Editing an antibody against a sucrose phosphatase-like protein

The starting design was an antibody Fv, with heavy (HC) and light (LC) variable domains, set against a sucrose phosphatase-like domain-containing protein from Verrucomicrobiae. All structures and binding effects here were predicted from computer models, and none was measured.

Target sequence, possibly one domain of the protein: MNLAFDIDDTITAKPDLFAGLSSALGVKKVLIVSSRGNSEESRRLTLAELENYGIRHSGLYLLEDGQEARNRCPHLDLNWYKKYLWQKVEICQREKIDVVFEDDEKVIALFHRFAPEILVMQVRQGRGDRP

Starting design: VH: EVQLVESGGGLVQPGGSLRLSCAASGFTSRYHSTHWVRQAPGKGLEWVGAIFTIAGFKNYADSVKGRFTISADTSKNTAYLQMNSLRAEDTAVYYCAREILKYDDDGTLYWGQGTLVTVSS VL: DIQMTQSPSSLSASVGDRVTITCRASQVINDDLAWYQQKPGKAPKLLIYAASSLESGVPSRFSGSGSGTDFTLTISSLQPEDFATYYCQQYNNFRWTFGQGTKVEIK

Backbone model:
């Protein structure tokens, strides 16, 4: 089973759960796919944070933030932000992900529309629990 | 309550520099873009540039590219507009605005009150 | 860049009139369209976002309609405080663009 995790408001909301899932029996690949910036410093800090949470992972994808990356999205009806987020769908399809864990309803909707073969598990936030 | 407050406007000579601040309060989401919009006296609204705060992605209007720089300090919930090589045509009221990109207020727009920049000899 | 074209550039109307302002985008922007009111010497005030959603505190005589490329702001019964300049704005693209404005004047 190949899994993908978002970081903010997913891993960070339930870090012990995702640490456990990352090492669970039957999990072959765990990718981290995040809308954090893709600079070298952002990558370094993010990898350190994942290590600190105890997340066992096979790799980290940070979304590309330029107009050229958004122009690669073939879905012209999407606005700029949904084109940017569509990269998560493209990555997960290319990497043959079976299950995605996500909190963002826009991302979930993109998966339902463009990758219905991928199971999407929503991490919900309580009103009083938001940092 | 959600508020955006611009500051740092004033009188400056051509060729000079000025830094504007956009301080935000009452926002709960990290997923937003902050935009700078200006209005010259008697003119319409002109987009200057923006930053997508969590990723640091930036874009600028052609009229200011290479002279203006947008940045953000997430620890202070503040965005900045650094204006260099100022020209008379940069005289305007400068507004900051935010688009909320995640959670309950998705697609909601917030504006500050504006700060005046005058570029004059 | 997405061009936003407002019509008319100005109009004259009487209190109580129904006023319609249109805005056309040069490409599909779905419902990522806002309307603003601006009075002389004041900041723009958001009226409508997401093409048809009324901003809190804005009177119900203001309404927005349309999707895609063609949008309309309607004032069902013009009031004295509604004489102002109105702007449309798209936020479908990261690079925001505004209509040139419509001045609504007393007849």
């Amino acid at each position: 089973m190949n899994l993908a995790f978002d970081i903010d408001d997913t891993i960070t909301a339930k870090p012990d759960l995702f640490a456990g899932l990352s090492s669970a029996l039957g999990v072959k690949k765990v990718l981290i796919v995040s809308s954090r910036g893709n600079s070298e410093e952002s990558r370094r800090l993010t990898l350190a944070e994942l290590e600190n949470y105890g997340i066992r992972h096979s790799g980290l994808y940070l979304l590309e933030d330029g107009q050229e990356a958004r122009n690669r999205c073939p879905h012209l009806d999407l606005n700029w932000y949904k084109k940017y987020l569509w990269q998560k769908v493209e990555i997960c399809q290319r990497e043959k992900i079976d299950v995605v864990f996500e909190d963002d309803e826009k991302v979930i909707a993109l998966f339902h529309r463009f990758a219905p073969e991928i199971l999407v598990m929503q991490v919900r936030q309580g009103r009083g629990d938001r940092p | 309550e959600v508020q955006l407050v611009e500051s740092g406007g004033g009188l400056v000579q051509p060729g000079g520099s000025l830094r504007l601040s956009c301080a935000a309060s009452g926002f709960t989401s990290r997923y937003h873009s902050t935009h700078w919009v200006r209005q010259a006296p008697g003119k319409g609204l002109e987009w200057v540039g923006a930053i997508f705060t969590i990723a640091g992605f930036k874009n600028y209007a052609d009229s200011v590219k290479g002279r203006f720089t947008i940045s953000a300090d997430t620890s202070k919930n503040t965005a900045y507009l650094q204006m260099n090589s100022l020209r008379a045509e940069d005289t305007a009221v400068y507004y900051c605005a935010r688009e909320i990109l995640k959670y309950d207020d998705d697609g909601t727009l917030y504006w500050g009150q504006g700060t005046l920049v005058t570029v004059s000899s | 860049d997405i061009q936003m074209t407002q019509s008319p550039s100005s109009l004259s109307a009487s209190v109580g009139d129904r006023v319609t302002i249109t805005c056309r985008a040069s490409q599909v922007i779905n419902d990522d369209l806002a309307w603003y009111q601006q009075k002389p010497g004041k900041a723009p005030k958001l009226l409508i976002y997401a093409a048809s959603s009324l901003e809190s505190g804005v009177p119900s005589r203001f309404s927005g309609s349309g999707s895609g490329t063609d949008f309309t702001l309607t004032i069902s019964s013009l009031q004295p405080e509604d004489f102002a300049t109105y702007y449309c704005q798209q936020y479908n693209n990261f690079r925001w663009t505004f209509g040139q404005g419509t001045k609504v004047e007393i007849k």

Numbering runs sequentially along each chain, not by an antibody scheme, and residues without an HC or LC label belong to the target.

The antibody sat around the target's helical Trp80 and Tyr81. HC Phe52 and HC Leu101 lay against both, while LC Phe94 touched Trp80. From the third heavy-chain loop, HC Lys102 and HC Tyr103 reached the acidic Asp9 and Asp103. HC Phe57 covered the stretch around Asp65, and the light chain made hydrogen bonds from Asp77 to Trp80. This was the first working design, the name used here for the best sequence so far, on which each variant was built.

1. The affinity of the HC Tyr31 to Phe variant was predicted to come out far behind the working design. The tyrosine, in the first heavy-chain loop, had only grazed Asp8, Asp9, Ser35 and Tyr81, yet without its hydroxyl the antibody could not be placed reliably. Such faint contacts hardly explain the loss, though a polar tip may suit this acidic spot.

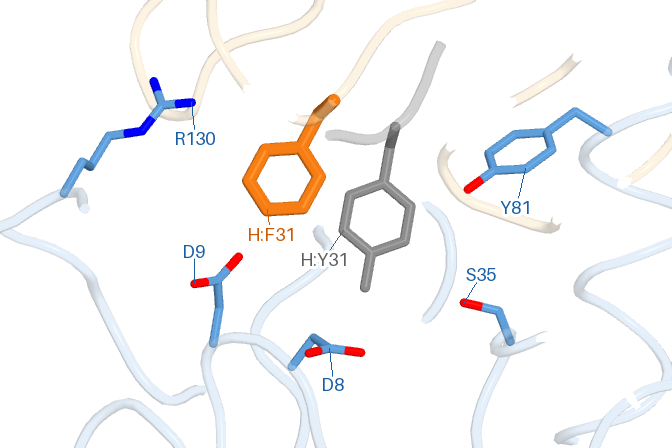
HC Tyr31 to Phe, overlaid on the earlier pose near Asp8, Asp9, Ser35 and Tyr81, with the old side chain gray, the new one orange and target residues blue. The close-ups each come from a single predicted structure, whose polar contacts are dashed; only those that persist from model to model count as bonds in the text.

2. In the HC Phe52 to Leu variant, the modelled hold on the target was much weaker. The phenylalanine, in the second heavy-chain loop, had nestled against Trp80, Tyr81 and Tyr84, and the variant had no dependable binding position. Leucine is also hydrophobic, but probably lacked the broad, flat face this aromatic cluster needed.

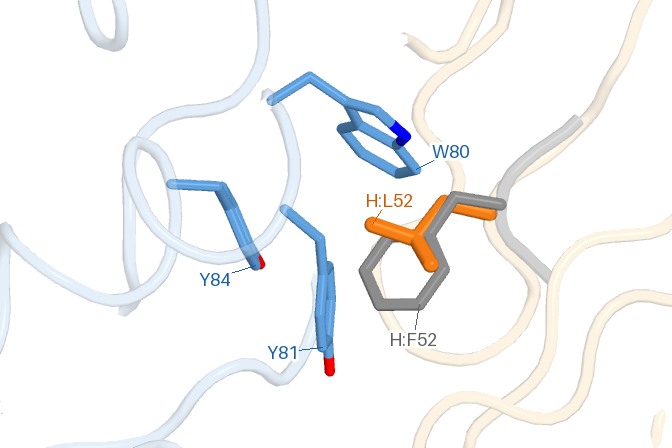
HC Phe52 to Leu beside Trp80, Tyr81 and Tyr84.

3. Following HC Thr28 to Glu, the antibody was expected to bind far less tightly. This threonine in the first heavy-chain loop had no consistent contact with the target, and the variant's placement was uncertain. The contacts leave the result unexplained.

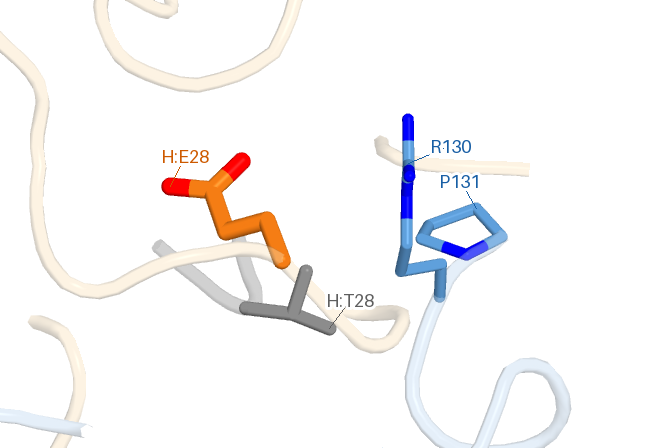
HC Thr28 to Glu, shown with Arg130 and Pro131.

4. With HC Phe57 changed to Leu, predicted binding fell sharply. The ring, in the second heavy-chain loop, had rested on Asp65, Gly66 and Arg70, and no trustworthy complex emerged without it. A flat ring can lie over exposed backbone and alongside an arginine, which a shorter, branched leucine may have done poorly.

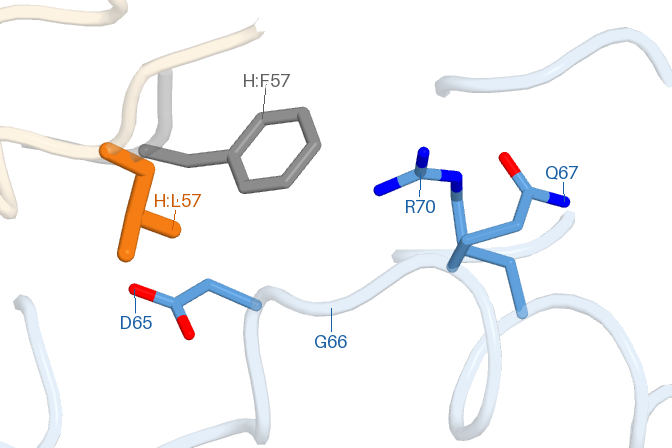
HC Phe57 to Leu, overlaid on the earlier pose near Asp65, Gly66, Gln67 and Arg70.

5. The sequence containing LC Asp32 to Tyr was predicted to bind more tightly. The aspartate, in the first light-chain loop, had hydrogen-bonded to Asn79. The tyrosine instead lay against Asn79 and hydrogen-bonded to Lys82, so its combination of ring and long polar reach probably helped. Elsewhere, HC Ala55 gained contact with Asp65, HC Glu99 hydrogen-bonded to Trp80, and HC Tyr103 settled against Asp9. This variant became the working design.

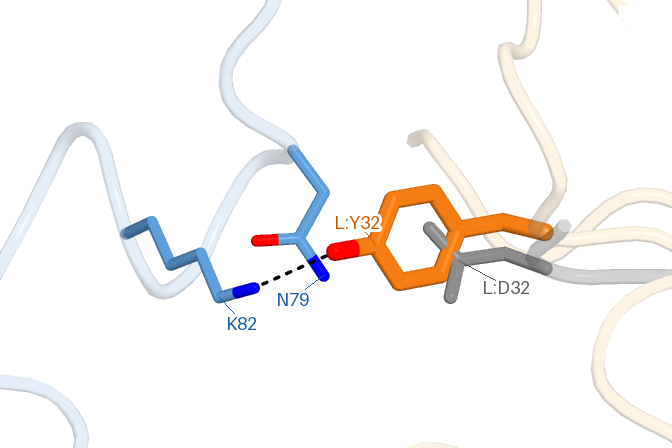
LC Asp32 to Tyr beside Asn79 and Lys82.

6. The computed affinity of the LC Phe94 to Arg variant fell well short of the new working design. The phenylalanine, in the third light-chain loop, had leaned on Trp80, and with arginine the binding position was unresolved. Arginine can stack on tryptophan, but here a flexible, charged chain was apparently a poor substitute for a compact ring.

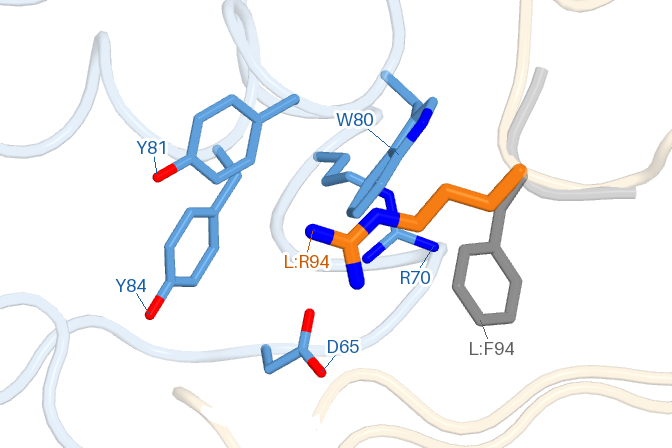
LC Phe94 to Arg, overlaid on the earlier pose near Asp65, Arg70, Trp80, Tyr81 and Tyr84.

7. When HC Tyr31 to Phe was tried again, now alongside LC Tyr32, the predicted hold was much weaker. In this working design, HC Tyr31 touched Asp8 and hydrogen-bonded to it, whereas phenylalanine only brushed Asp8, Asp9, Ser35 and Tyr81. The antibody shifted, losing the contacts of HC Ala55 with Asp65, HC Phe57 with Gly66 and HC Tyr103 with Asp9. The hydroxyl seems to have helped hold the heavy chain in position.

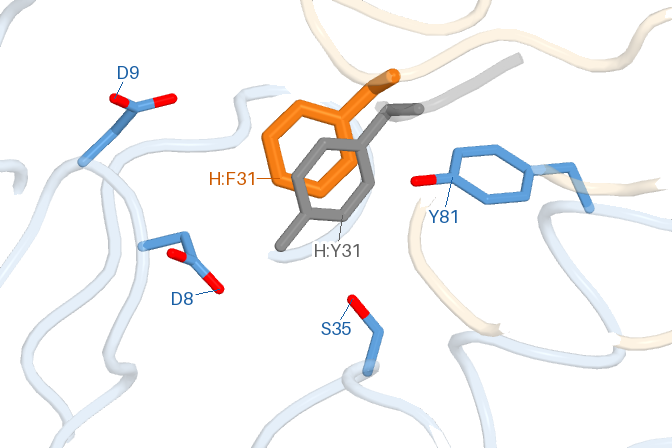
HC Tyr31 to Phe beside Asp8, Asp9, Ser35 and Tyr81.

8. After HC Thr108 to Gln, much looser binding was expected. Neither side chain made lasting contact with the target from this spot in the third heavy-chain loop. However, HC Glu99 lost its hydrogen bond to Trp80, and HC Tyr103 lost both its bond and its close fit to Asp9. The effect was probably indirect, through the shape of the loop.

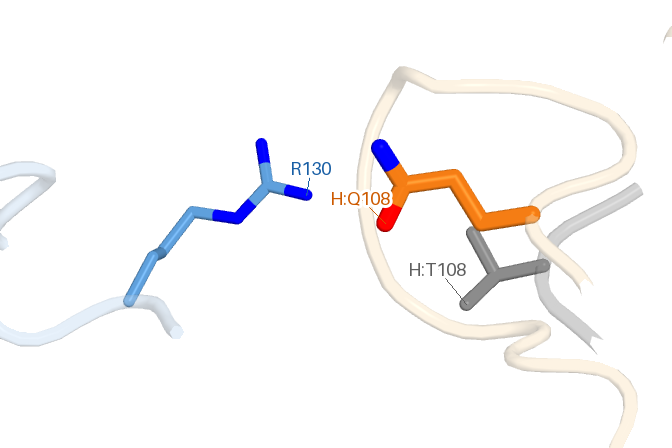
HC Thr108 to Gln, shown with Arg130.

9. With HC Glu99 changed to Gln, modelled binding dropped steeply. The glutamate, at the base of the same loop, had hydrogen-bonded to Trp80, and the variant could not be positioned with confidence. Glutamine is nearly the same size but neutral, which suggests that the charge mattered, perhaps by making a better acceptor for the tryptophan's ring NH.

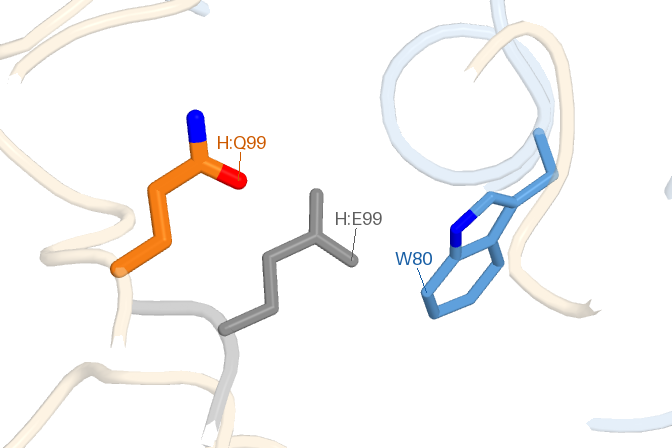
HC Glu99 to Gln beside Trp80.

10. The sequence containing HC Tyr31 to Arg bound more loosely in the prediction. In place of the tyrosine's contacts with Asp8, arginine formed salt bridges with Asp6, Asp103 and Asp104 and a hydrogen bond to the Asp8 backbone. HC Tyr103 gained a backbone hydrogen bond to Lys106 and contact with Pro131 but let go of Asp9, and HC Lys102 no longer rested on Asp104. The arginine matched the pocket's charge, but may have competed with HC Lys102 for the same acids.

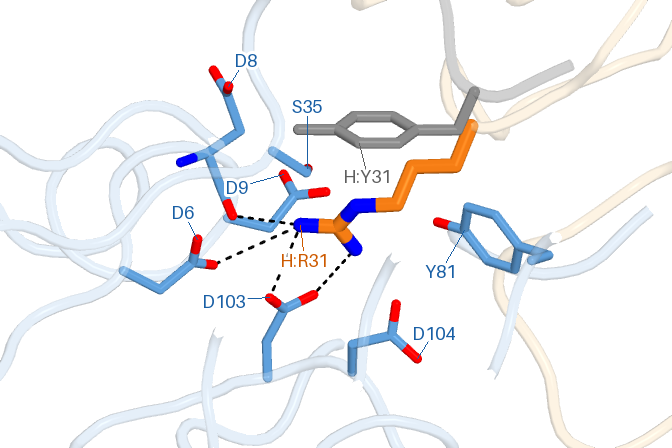
HC Tyr31 to Arg among Asp6, Asp8, Asp9, Asp103 and Asp104.

11. The predicted affinity of the LC Asn92 to Thr variant trailed the working design by a wide margin. The asparagine, in the third light-chain loop, had lain against Asn79 while its backbone hydrogen-bonded to that of Trp80. No reliable arrangement was found with threonine, whose branch close to the main chain may have disturbed that pairing.

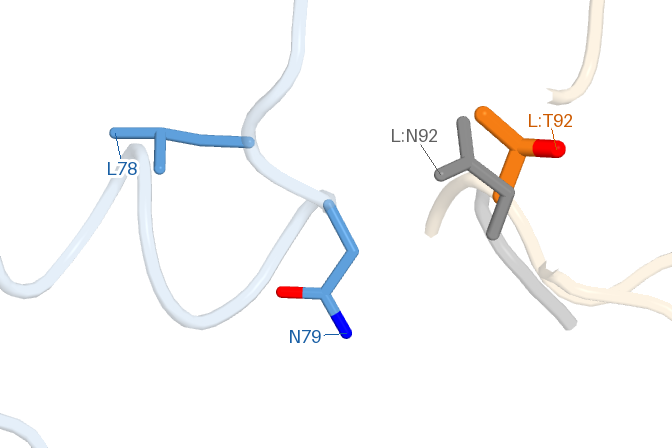
LC Asn92 to Thr, overlaid on the earlier pose near Leu78 and Asn79.

12. In the HC Asp106 to Glu variant, the computed grip on the target was far weaker. The aspartate, in the third heavy-chain loop, had formed salt bridges with the target's Lys82 and Lys106, while the variant's position was in doubt. Since the charge was unchanged, the extra length probably spoiled either the fit to the lysines or the loop's own shape.

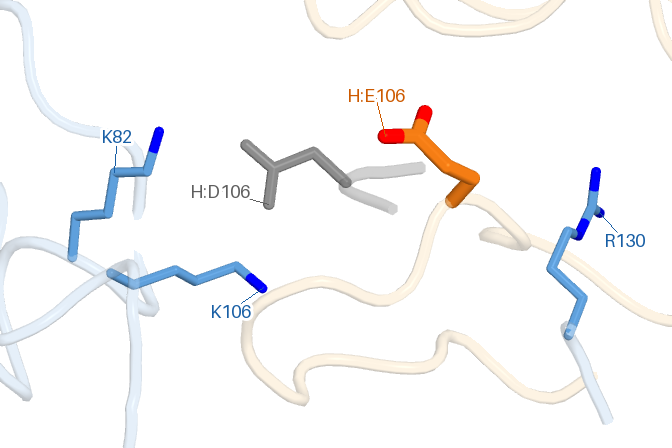
HC Asp106 to Glu, overlaid on the earlier pose near Lys82, Lys106 and Arg130.

13. Following HC Phe52 to Thr, the antibody was predicted to bind much less tightly. The ring that met Trp80, Tyr81 and Tyr84 gave way to a small polar group, and again no convincing complex formed. Together with the leucine result, this pointed to a need for a large aromatic surface here.

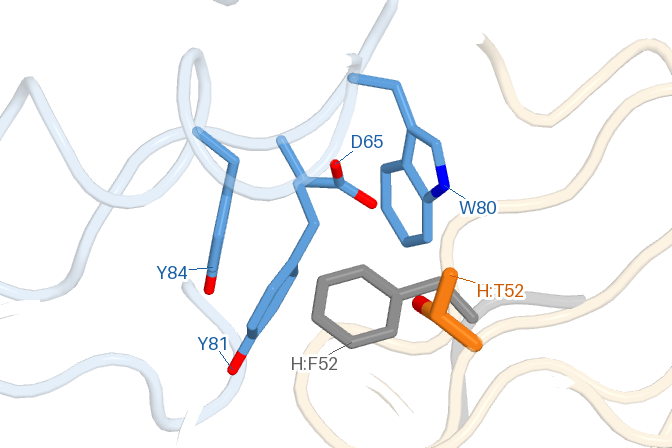
HC Phe52 to Thr, overlaid on the earlier pose near Asp65, Trp80, Tyr81 and Tyr84.

14. With LC Phe94 changed to Trp, expected binding fell a long way. Phenylalanine had sat against Trp80, but the larger ring left the antibody without a well-defined placement. Aromatic character alone was not enough. As arginine had also fared badly, the space may suit only a side chain of about phenylalanine's size and shape.

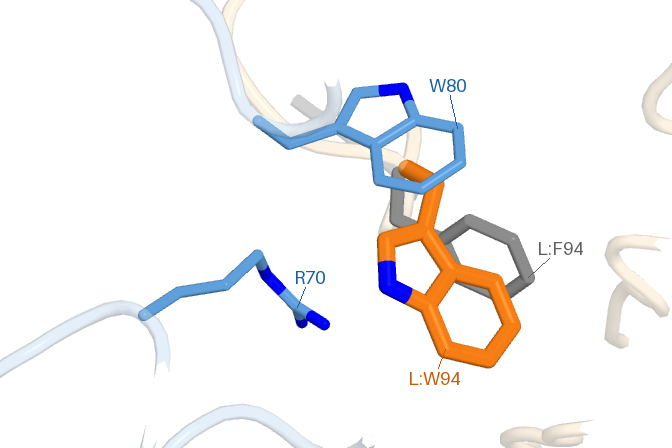
LC Phe94 to Trp beside Arg70 and Trp80.

15. The sequence containing HC Tyr103 to Gly was modelled as binding more tightly. The tyrosine had touched Asp9 and hydrogen-bonded to it, while glycine made no persistent contact, so the contacts do not explain the gain. Removing a bulky ring, or freeing the backbone, may have eased the loop next to HC Lys102. This variant became the working design, carrying LC Tyr32 with it.

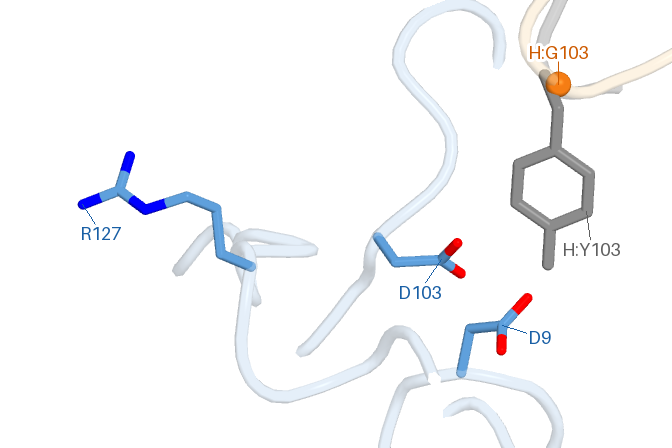
HC Tyr103 to Gly, shown with Asp9, Asp103 and Arg127.

16. The predicted affinity of the LC Asn92 to Tyr variant came out behind the working design. Tyrosine kept the contact with Asn79 and the backbone bond to Trp80, and added hydrogen bonds to Lys83 and the Leu76 backbone. Those contacts do not account for the decline, although fitting the larger ring may have carried a cost.

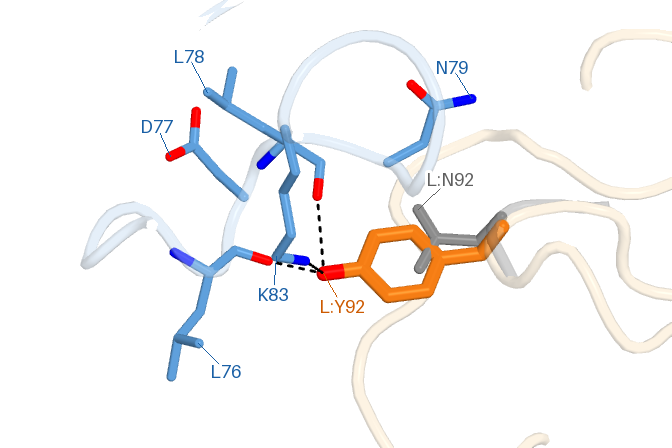
LC Asn92 to Tyr beside Leu76, Asp77, Leu78, Asn79 and Lys83.

The best design overall combined LC Asp32 to Tyr with HC Tyr103 to Gly. It was predicted to bind far better than the starting design, and its interface was modelled with confidence.

Final design: VH: EVQLVESGGGLVQPGGSLRLSCAASGFTSRYHSTHWVRQAPGKGLEWVGAIFTIAGFKNYADSVKGRFTISADTSKNTAYLQMNSLRAEDTAVYYCAREILKGDDDGTLYWGQGTLVTVSS VL: DIQMTQSPSSLSASVGDRVTITCRASQVINDYLAWYQQKPGKAPKLLIYAASSLESGVPSRFSGSGSGTDFTLTISSLQPEDFATYYCQQYNNFRWTFGQGTKVEIK

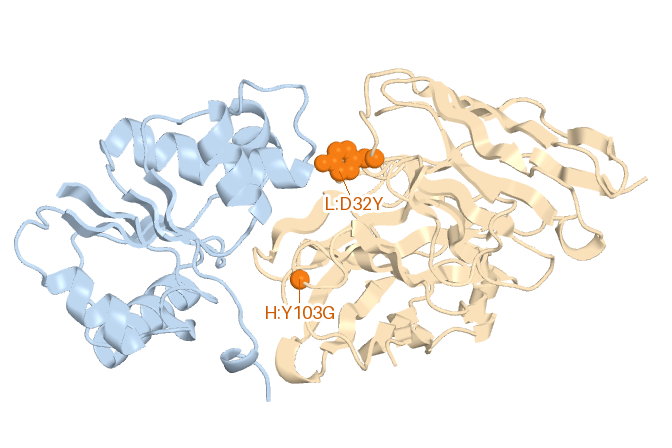
The whole final complex, with the target pale blue, the antibody pale orange and the side chains that differ from the start as orange spheres.

The predictions favor a closely fitted hydrophobic surface around the target's Trp80, Tyr81 and Tyr84. Phenylalanine was preferred at HC 52 and LC 94, as it was at HC 57 over Asp65 and Gly66. HC Leu101, never varied, also covered Trp80 and Tyr81. On the light-chain side, they favor tyrosine at LC 32, spanning Asn79 and Lys82, and asparagine at LC 92, where the backbone paired with Trp80.

The charged surface called for precisely placed polar groups: the hydroxyl of HC Tyr31 at Asp8, and the short acid of HC Asp106 at Lys106. In the final model, HC Lys102 formed salt bridges with Asp9 and Asp103, and HC Arg30 with Asp8 despite lying near the like-charged Arg36, though neither position was tested. Within the third heavy-chain loop, the predictions favor glutamate at HC 99, glycine at HC 103 and threonine at HC 108.

They argue against shrinking or enlarging the phenylalanines, removing the hydroxyl at HC 31 or putting arginine there, and neutralizing HC Glu99 or lengthening HC Asp106. Positions without direct contacts, such as HC 28 and HC 108, were not free to change, and extra hydrogen bonds or salt bridges did not by themselves improve predicted binding.